# Substitutions in a nanobody against an Enterococcus TfoX domain protein

The target was a TfoX C-terminal domain-containing protein from Enterococcus.

Target sequence: MDFEGVPGIGPVTVEKLRKVGITSLEELEEIGSMNAFLMVREMVDKGACLSFLYGLEGAVQKKRSKELSISTKEKLRRFVQSLNQEQ

Starting nanobody, numbered sequentially along the chain: QVQLVESGGGVVQTGDSLMLSCTVSGHISSKEWVGWFRQTPRKQREFVAAIFWSSDRTIYGNSVKGRFTVSRDNAKNMVYLRMNSLKPEDTAVYFCAVNDPSSGTVIGAGDYAYWGQGTQVTVSS

Co-folded model of the target and the binder:
């Protein structure tokens, strides 16, 4: 019920997820990569960047971040861009 | 299938607190979020806060962090927004909504399938 064996999620990412109450892949899948990114960026790491979000989405899809589709990466990039414009 | 009714709006002074309620008629699934948005006449709906229906997981908009708290009462099918330290900039029509779980996030108005009609909050300086 933890992040054991999840590609694209290393110890630093696991720690940040734990700090926002996300302690398993099942919880990450339930919340979704974009919502988890918002929580981490708000509460733990205001410098969280697009590559961090790619790692989270990769974990949800059971892929490394470089294996994400072009359409997925574009969706995530637009999402992060919209957040940066609201600063 | 799902209907939402906001209540608790009104006219208050800068610095006051106010609590809005959202009554949900119908079923909210364990995978859905209930969100609050607000809108002024010249702007699109702004994300305020959201709460996951099956747990106390919350997300807040930057303009309201530390001042607003969203909470839920599943037994009563209600969600609340407590607004503290109100400012004139918080003046808006406030809407509650239930998200479409397939949308992938909860901060965009387009992520929400069902909407209430809104309640006016006016903060006097």
């Amino acid at each position: 019920m933890d992040f054991e064996g999840v590609p694209g999620i290393g110890p630093v990412t696991v720690e940040k997820l734990r700090k926002v109450g996300i302690t398993s892949l099942e919880e990450l899948e339930e919340i979704g990569s974009m919502n988890a990114f918002l929580m981490v960026r708000e509460m733990v790491d205001k410098g969280a960047c697009l590559s961090f979000l790619y790692g989270l989405e990769g974990a949800v899809q059971k892929k490394r971040s470089k294996e994400l589709s072009i359409s997925t990466k574009e969706k995530l990039r637009r999402f992060v861009q919209s957040l940066n414009q609201e600063q | 299938q799902v209907q939402l009714v906001e209540s608790g709006g009104g006219v208050v002074q800068t610095g006051d607190s106010l609590m809005l309620s959202c009554t949900v008629s119908g079923h909210i699934s364990s995978k859905e979020w209930v969100g609050w948005f607000r809108q002024t006449p010249r702007k699109q709906r702004e994300f305020v806060a959201a709460i996951f229906w099956s747990s106390d997981r919350t997300i807040y908009g930057n303009s309201v962090k530390g001042r607003f708290t969203v909470s839920r009462d599943n037994a009563k099918n209600m969600v609340y927004l407590r607004m503290n330290s109100l400012k004139p900039e918080d003046t808006a029509v406030y809407f509650c909504a239930v998200n479409d779980p397939s949308s992938g996030t909860v901060i965009g108005a387009g992520d929400y399938a069902y909407w209430g009609q809104g309640t006016q909050v006016t903060v006097s300086s």

All structures and binding outcomes here were computed, and none came from an experiment.

## F to V at 52, G to D at 104, V to I at 106

The first variant changed the binder's F to V at position 52 in CDR2, with G to D at 104 and V to I at 106 in CDR3. The starting design had no reliable placement on the target, so the old residues had no assignable partners. Bearing these substitutions, the binder was predicted to bind less strongly. Its placement was also uncertain, leaving the loss unexplained, and the start remained the running best.

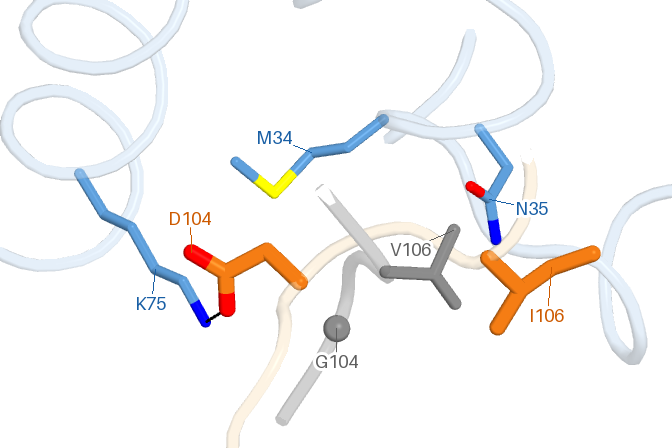
G to D at 104 and V to I at 106, with old side chains gray, new ones orange, and target M34, N35 and K75 blue. Dashes in these pictures mark polar contacts in a single prediction; some don't hold up in repeat predictions, and the text doesn't count them.

## T to S at 105

T to S at position 105 removed a methyl group from a CDR3 residue whose contacts were unknown. With this substitution, predicted binding went down. No dependable complex emerged to show why, and T105 stayed.

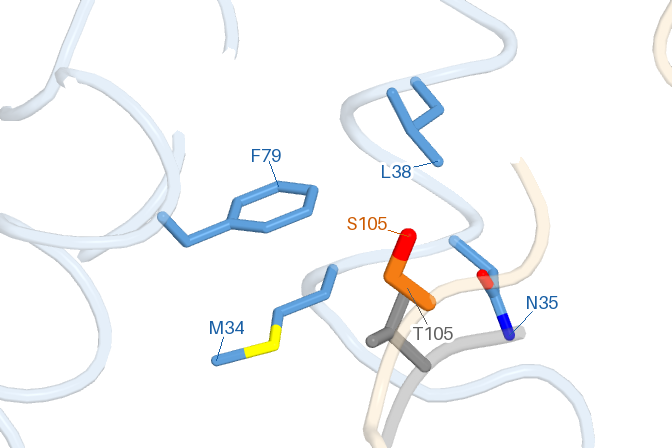
T to S at 105, with target M34, N35, L38 and F79.

## I to V at 59, G to S at 104, T to D at 105

I to V at position 59 in CDR2 came with G to S at 104 and T to D at 105, all at sites without known partners. The variant was expected to bind less avidly than the running best and was dropped. Its geometry was too uncertain to suggest a cause.

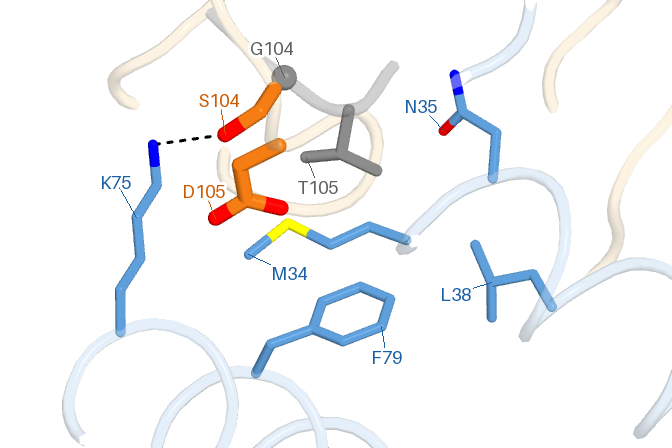
T to D at 105 and G to S at 104, with target M34, N35, L38, K75 and F79.

## F to L at 52, S to A at 54, G to T at 104

Next came F to L at position 52, S to A at 54 and G to T at 104, again with no established contacts to lose. Against the running best, the prediction was weaker binding. The complex remained ill defined, and none of the three was kept.

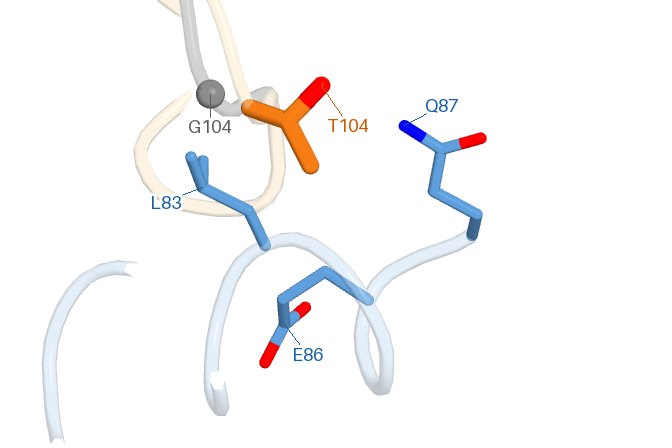
G to T at 104, with the old binder laid onto the new pose beside target L83, E86 and Q87.

## R to P at 57

R to P at position 57 replaced a long, charged CDR2 side chain, its partners unknown, with a ring that restricts the backbone. Carrying proline, the binder was computed to bind less strongly. There was no trustworthy structure to interpret, and the start was retained.

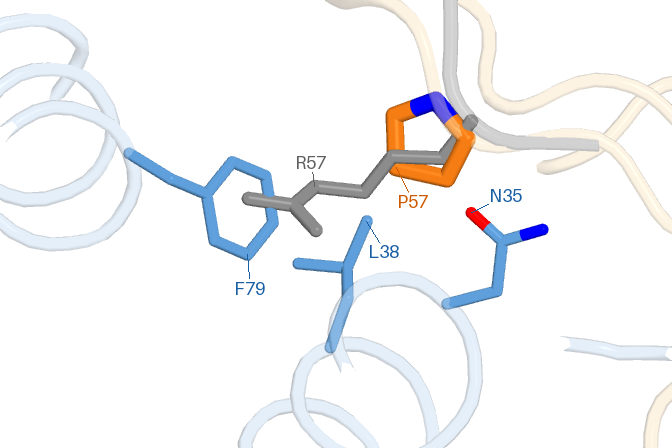
R to P at 57, with the old binder laid onto the new pose beside target N35, L38 and F79.

## R to K at 57

R to K at position 57 kept the positive charge of the same unplaced arginine. With lysine there, predicted binding went up, and this variant became the running best.

The binder now settled into a defined orientation. Its K57 lay against target G21, I22, I31 and M39, hydrogen bonded to the G21 backbone and formed a salt bridge with E27. Since arginine carried the same charge, shape probably mattered: lysine's slim chain and compact amino group may have fitted this largely nonpolar patch better than a broad guanidinium.

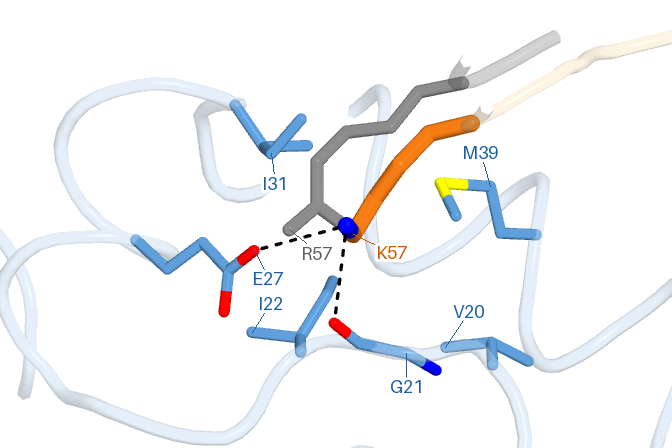
R to K at 57, with target G21, I22, E27, I31 and M39.

## G to N at 104

G to N at position 104 added a side chain where glycine had only grazed target M34 and N35. The variant was expected to bind about as well as the running best. N104 rested against target M34, but a polar amide on methionine presumably offered little, and glycine was kept.

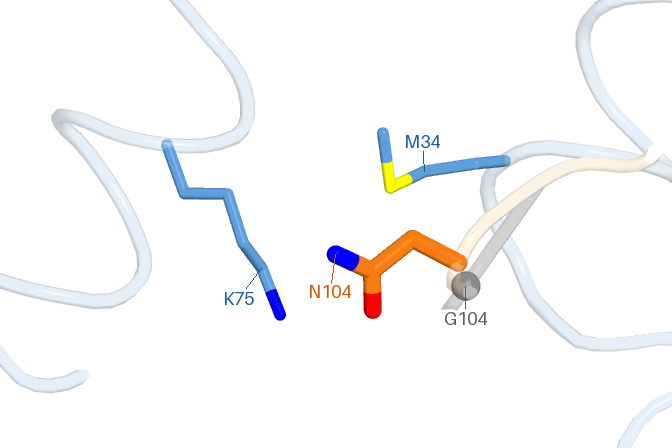
G to N at 104, with target M34 and K75.

## K to N at 57

K to N at position 57 replaced the lysine that spanned target G21, I22, I31 and M39 and paired with E27. Relative to the running best, modelled binding was far weaker, and the defined orientation was lost. Short, neutral asparagine probably could neither cover the nonpolar patch nor reach the glutamate. K57 stayed.

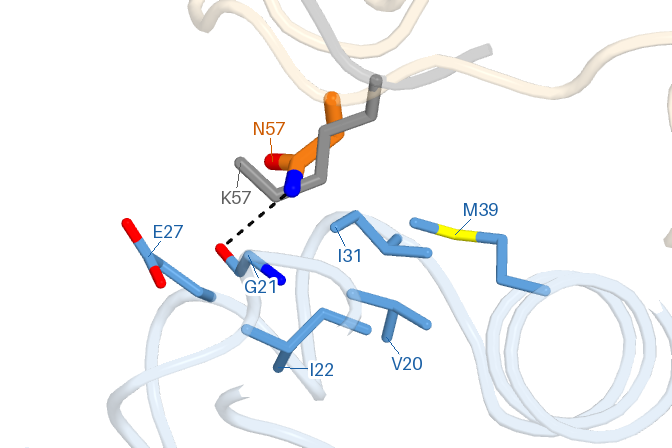
K to N at 57, with target G21, I22, E27, I31 and M39.

## I to F at 59, V to I at 106

I to F at position 59 enlarged a residue seated against target N35, L38 and M39. V to I at 106 enlarged one that touched N35 and hydrogen bonded to it through the binder's backbone. Bearing both, the binder was predicted to bind less strongly, and the pair was discarded. It could no longer be placed reliably, perhaps because either residue crowded target N35.

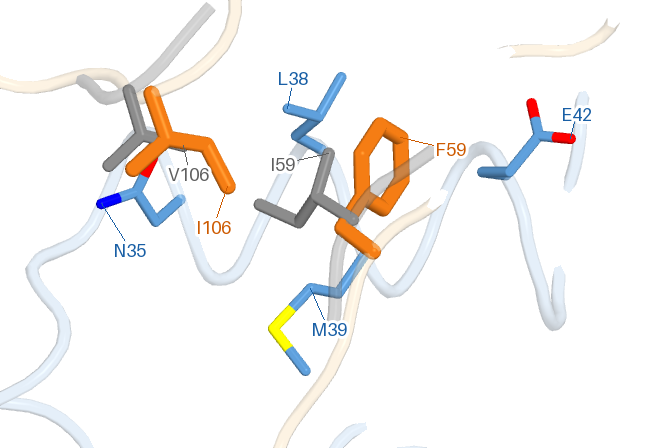
I to F at 59 and V to I at 106, with target N35, L38, M39 and E42.

## F to W at 52, K to I at 57, T to G at 105

This variant combined F to W at position 52, K to I at 57 and T to G at 105. F52 had lain against target E30 and I31, K57 had paired with target E27, and T105 had touched target M34. With these changes, predicted binding went down sharply, and none was kept. No clear complex remained. Losing the lysine was a plausible cause, though the other substitutions could have contributed.

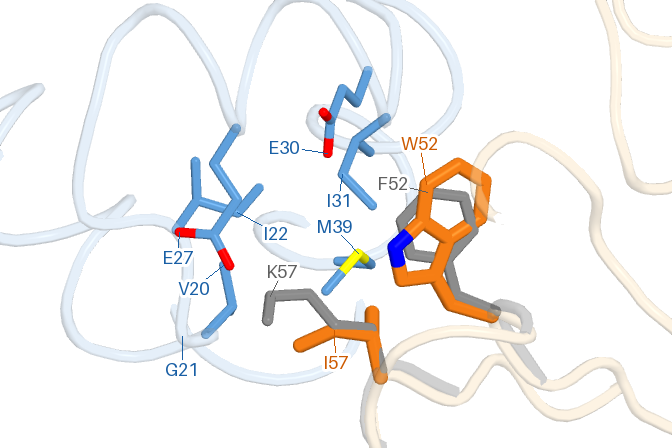
K to I at 57 and F to W at 52, with the variant laid onto the earlier design's pose beside target E27, E30, I31 and M39.

## T to S at 58, I to F at 59

T to S at position 58 altered a residue that just brushed target M39, while I to F at 59 replaced the isoleucine against target N35, L38 and M39. The variant was expected to bind far less avidly than the running best and was dropped. Both variants carrying F59 lost their defined placement, suggesting that the ring was too bulky, although it was never tried alone.

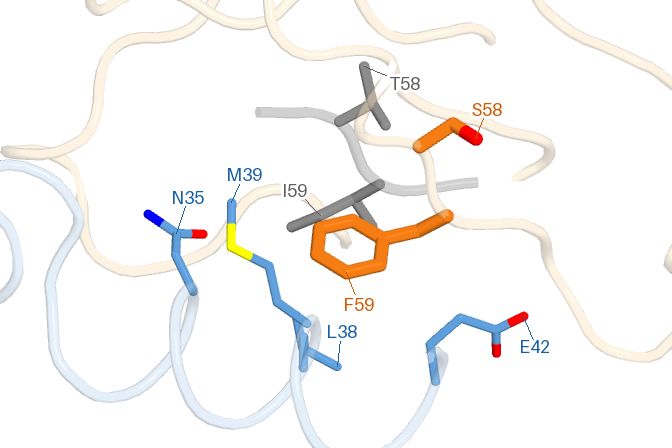
I to F at 59 and T to S at 58, with target N35, L38, M39 and E42.

## S to P at 103, T to I at 105

S to P at position 103 and T to I at 105 made CDR3 more hydrophobic. S103 had skimmed target K75, and T105 had rested on target M34. Against the running best, computed binding was equivalent, and the pair was not carried forward.

P103 met target I31 and G32, I105 reached target F79 as well as M34, and the binder's G104 backbone gained a hydrogen bond to target N35. The contacts did not explain why this brought no gain.

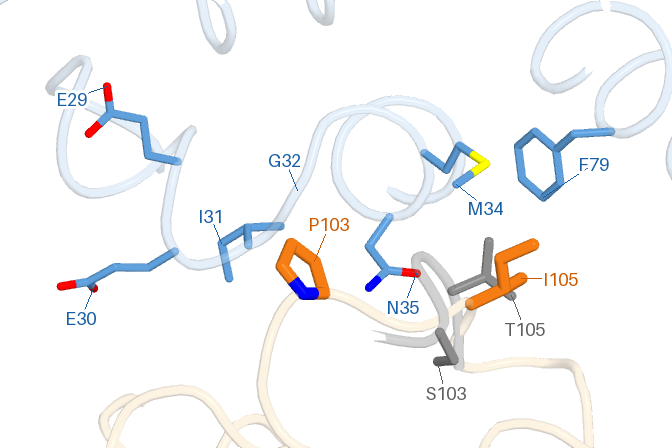
T to I at 105 and S to P at 103, with target I31, G32, M34, N35 and F79.

## K to H at 57, S to W at 103, G to Y at 104

K to H at position 57, S to W at 103 and G to Y at 104 introduced aromatic side chains. K57 had held the target patch around G21 and E27, whereas S103 had only lightly touched target K75, and G104 target M34 and N35. So substituted, the binder was predicted to bind much less strongly, and the variant was set aside. It had no settled orientation, possibly through loss of the lysine, added bulk in CDR3, or both.

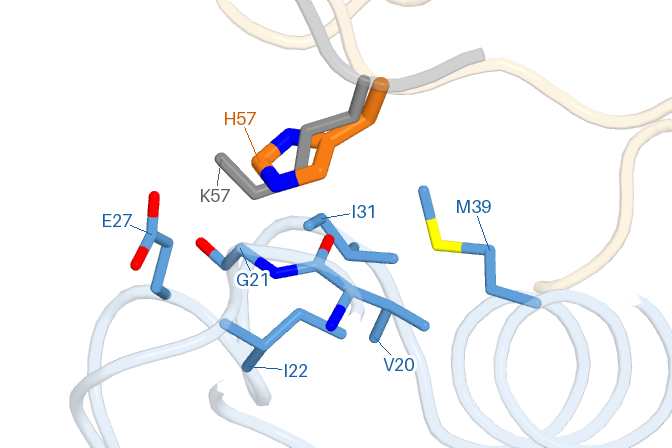
K to H at 57, with target G21, I22, E27, I31 and M39.

## F to H at 52, N to M at 99, T to S at 105

F to H at position 52 came with N to M at 99 and T to S at 105. F52 had contacted target E30 and I31, and T105 target M34, while N99 in CDR3 had no steady partner. With all three, predicted binding went up substantially, giving a new running best.

H52 kept the ring contacts and added a hydrogen bond to the target's E30 backbone, which a phenylalanine side chain cannot make. S105 lay against target M34 and F79, and M99 only grazed target N35. Elsewhere, binder W33 gained a hydrogen bond to the target's I31 backbone, and binder P101 settled onto I31 and G32.

The loops seemed to have seated more closely, but no single substitution could take the credit. Serine at 105 had been unfavorable alone in the starting design, so its effect either depended on context or was outweighed here.

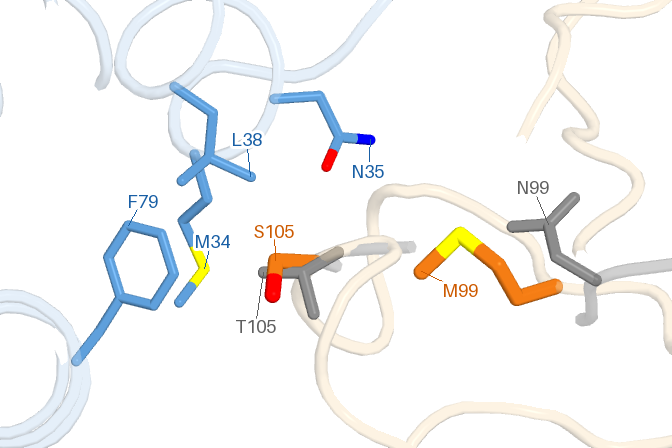
T to S at 105 and N to M at 99, with target M34, N35, L38 and F79.

## S to H at 55, P to A at 101

S to H at position 55 enlarged a CDR2 residue that scarcely reached target I31, and P to A at 101 removed the ring resting on target I31 and G32. The variant was expected to bind more avidly than the running best, and replaced it.

H55 lay against target E27 and I31 and hydrogen bonded to E30, while A101 kept only the I31 contact. Binder D111 gained a salt bridge with target K75, and framework K65 lost its packing against target E42. Histidine plausibly suited a nonpolar spot bordered by glutamates, though removing proline might also have let CDR3 adjust.

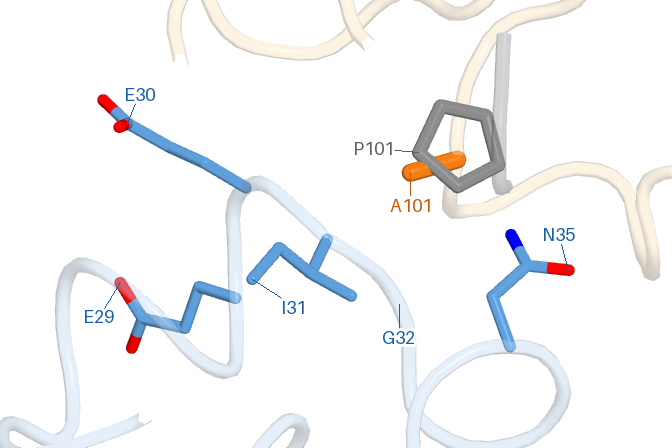
P to A at 101, with target E30, I31, G32 and N35.

## H to Y at 52, S to A at 105

H to Y at position 52 enlarged the ring that touched target E30 and I31 and bonded to the E30 backbone. S to A at 105 removed a hydroxyl beside target M34 and F79. Compared with the running best, predicted binding was far weaker, and neither was kept.

Y52 preserved the hydrogen bond and the I31 contact but no longer lay against E30, while A105 kept both neighbors. Binder S30 and K31 lost their contacts with target E30, and binder W33 lost its bond to the I31 backbone. Binder I107 gained target L83, and binder K65 regained packing against E42 but approached the target's like-charged K46. Tyrosine may have pushed CDR1 away, although an effect of alanine could not be excluded.

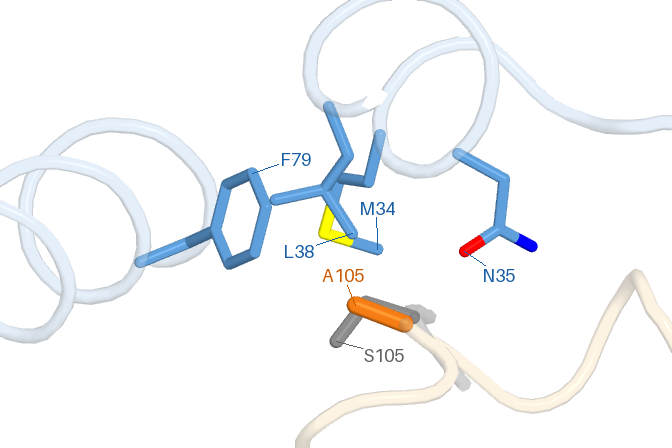
S to A at 105, with target M34, N35, L38 and F79.

## The overall best design

The best design carried F to H at position 52, S to H at 55, R to K at 57, N to M at 99, P to A at 101 and T to S at 105. It was predicted to bind far more strongly than the start, through a well-defined interface.

Final sequence: QVQLVESGGGVVQTGDSLMLSCTVSGHISSKEWVGWFRQTPRKQREFVAAIHWSHDKTIYGNSVKGRFTVSRDNAKNMVYLRMNSLKPEDTAVYFCAVMDASSGSVIGAGDYAYWGQGTQVTVSS

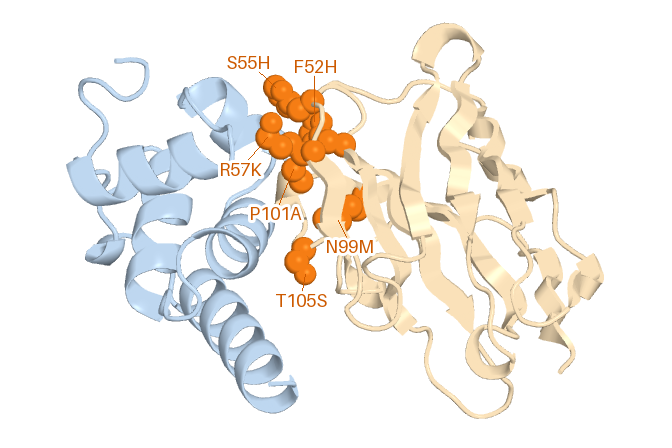
The whole final complex, with the target pale blue, the binder pale orange and side chains that differ from the start as orange spheres.

## What the predictions favored

The clearest preference was for lysine at binder position 57, which in the final complex lay against target G21, I31 and M39. Its earlier salt bridge and hydrogen bond were no longer evident, suggesting that shape mattered alongside charge.

Around target E30 and I31, the predictions favored compact rings able to hydrogen bond, namely histidines at binder positions 52 and 55, though each arrived with other substitutions. S30, K31 and W33 of CDR1 engaged the same spot, with A101 alongside.

Binder I59 and I107 supplied aliphatic contacts across target L38, M39 and F79, small S105 sat against M34 and F79, and the V106 backbone bonded to target N35. Binder K65 and D111 formed salt bridges with target E42 and K75 respectively, and the S103 backbone also bonded to K75.

The predictions argued against replacing K57 and, less certainly, against phenylalanine at 59 or a ring as large as tyrosine or tryptophan at 52. Enlarging positions 103 to 105 never improved predicted binding, even when it added contacts, so small residues sufficed there.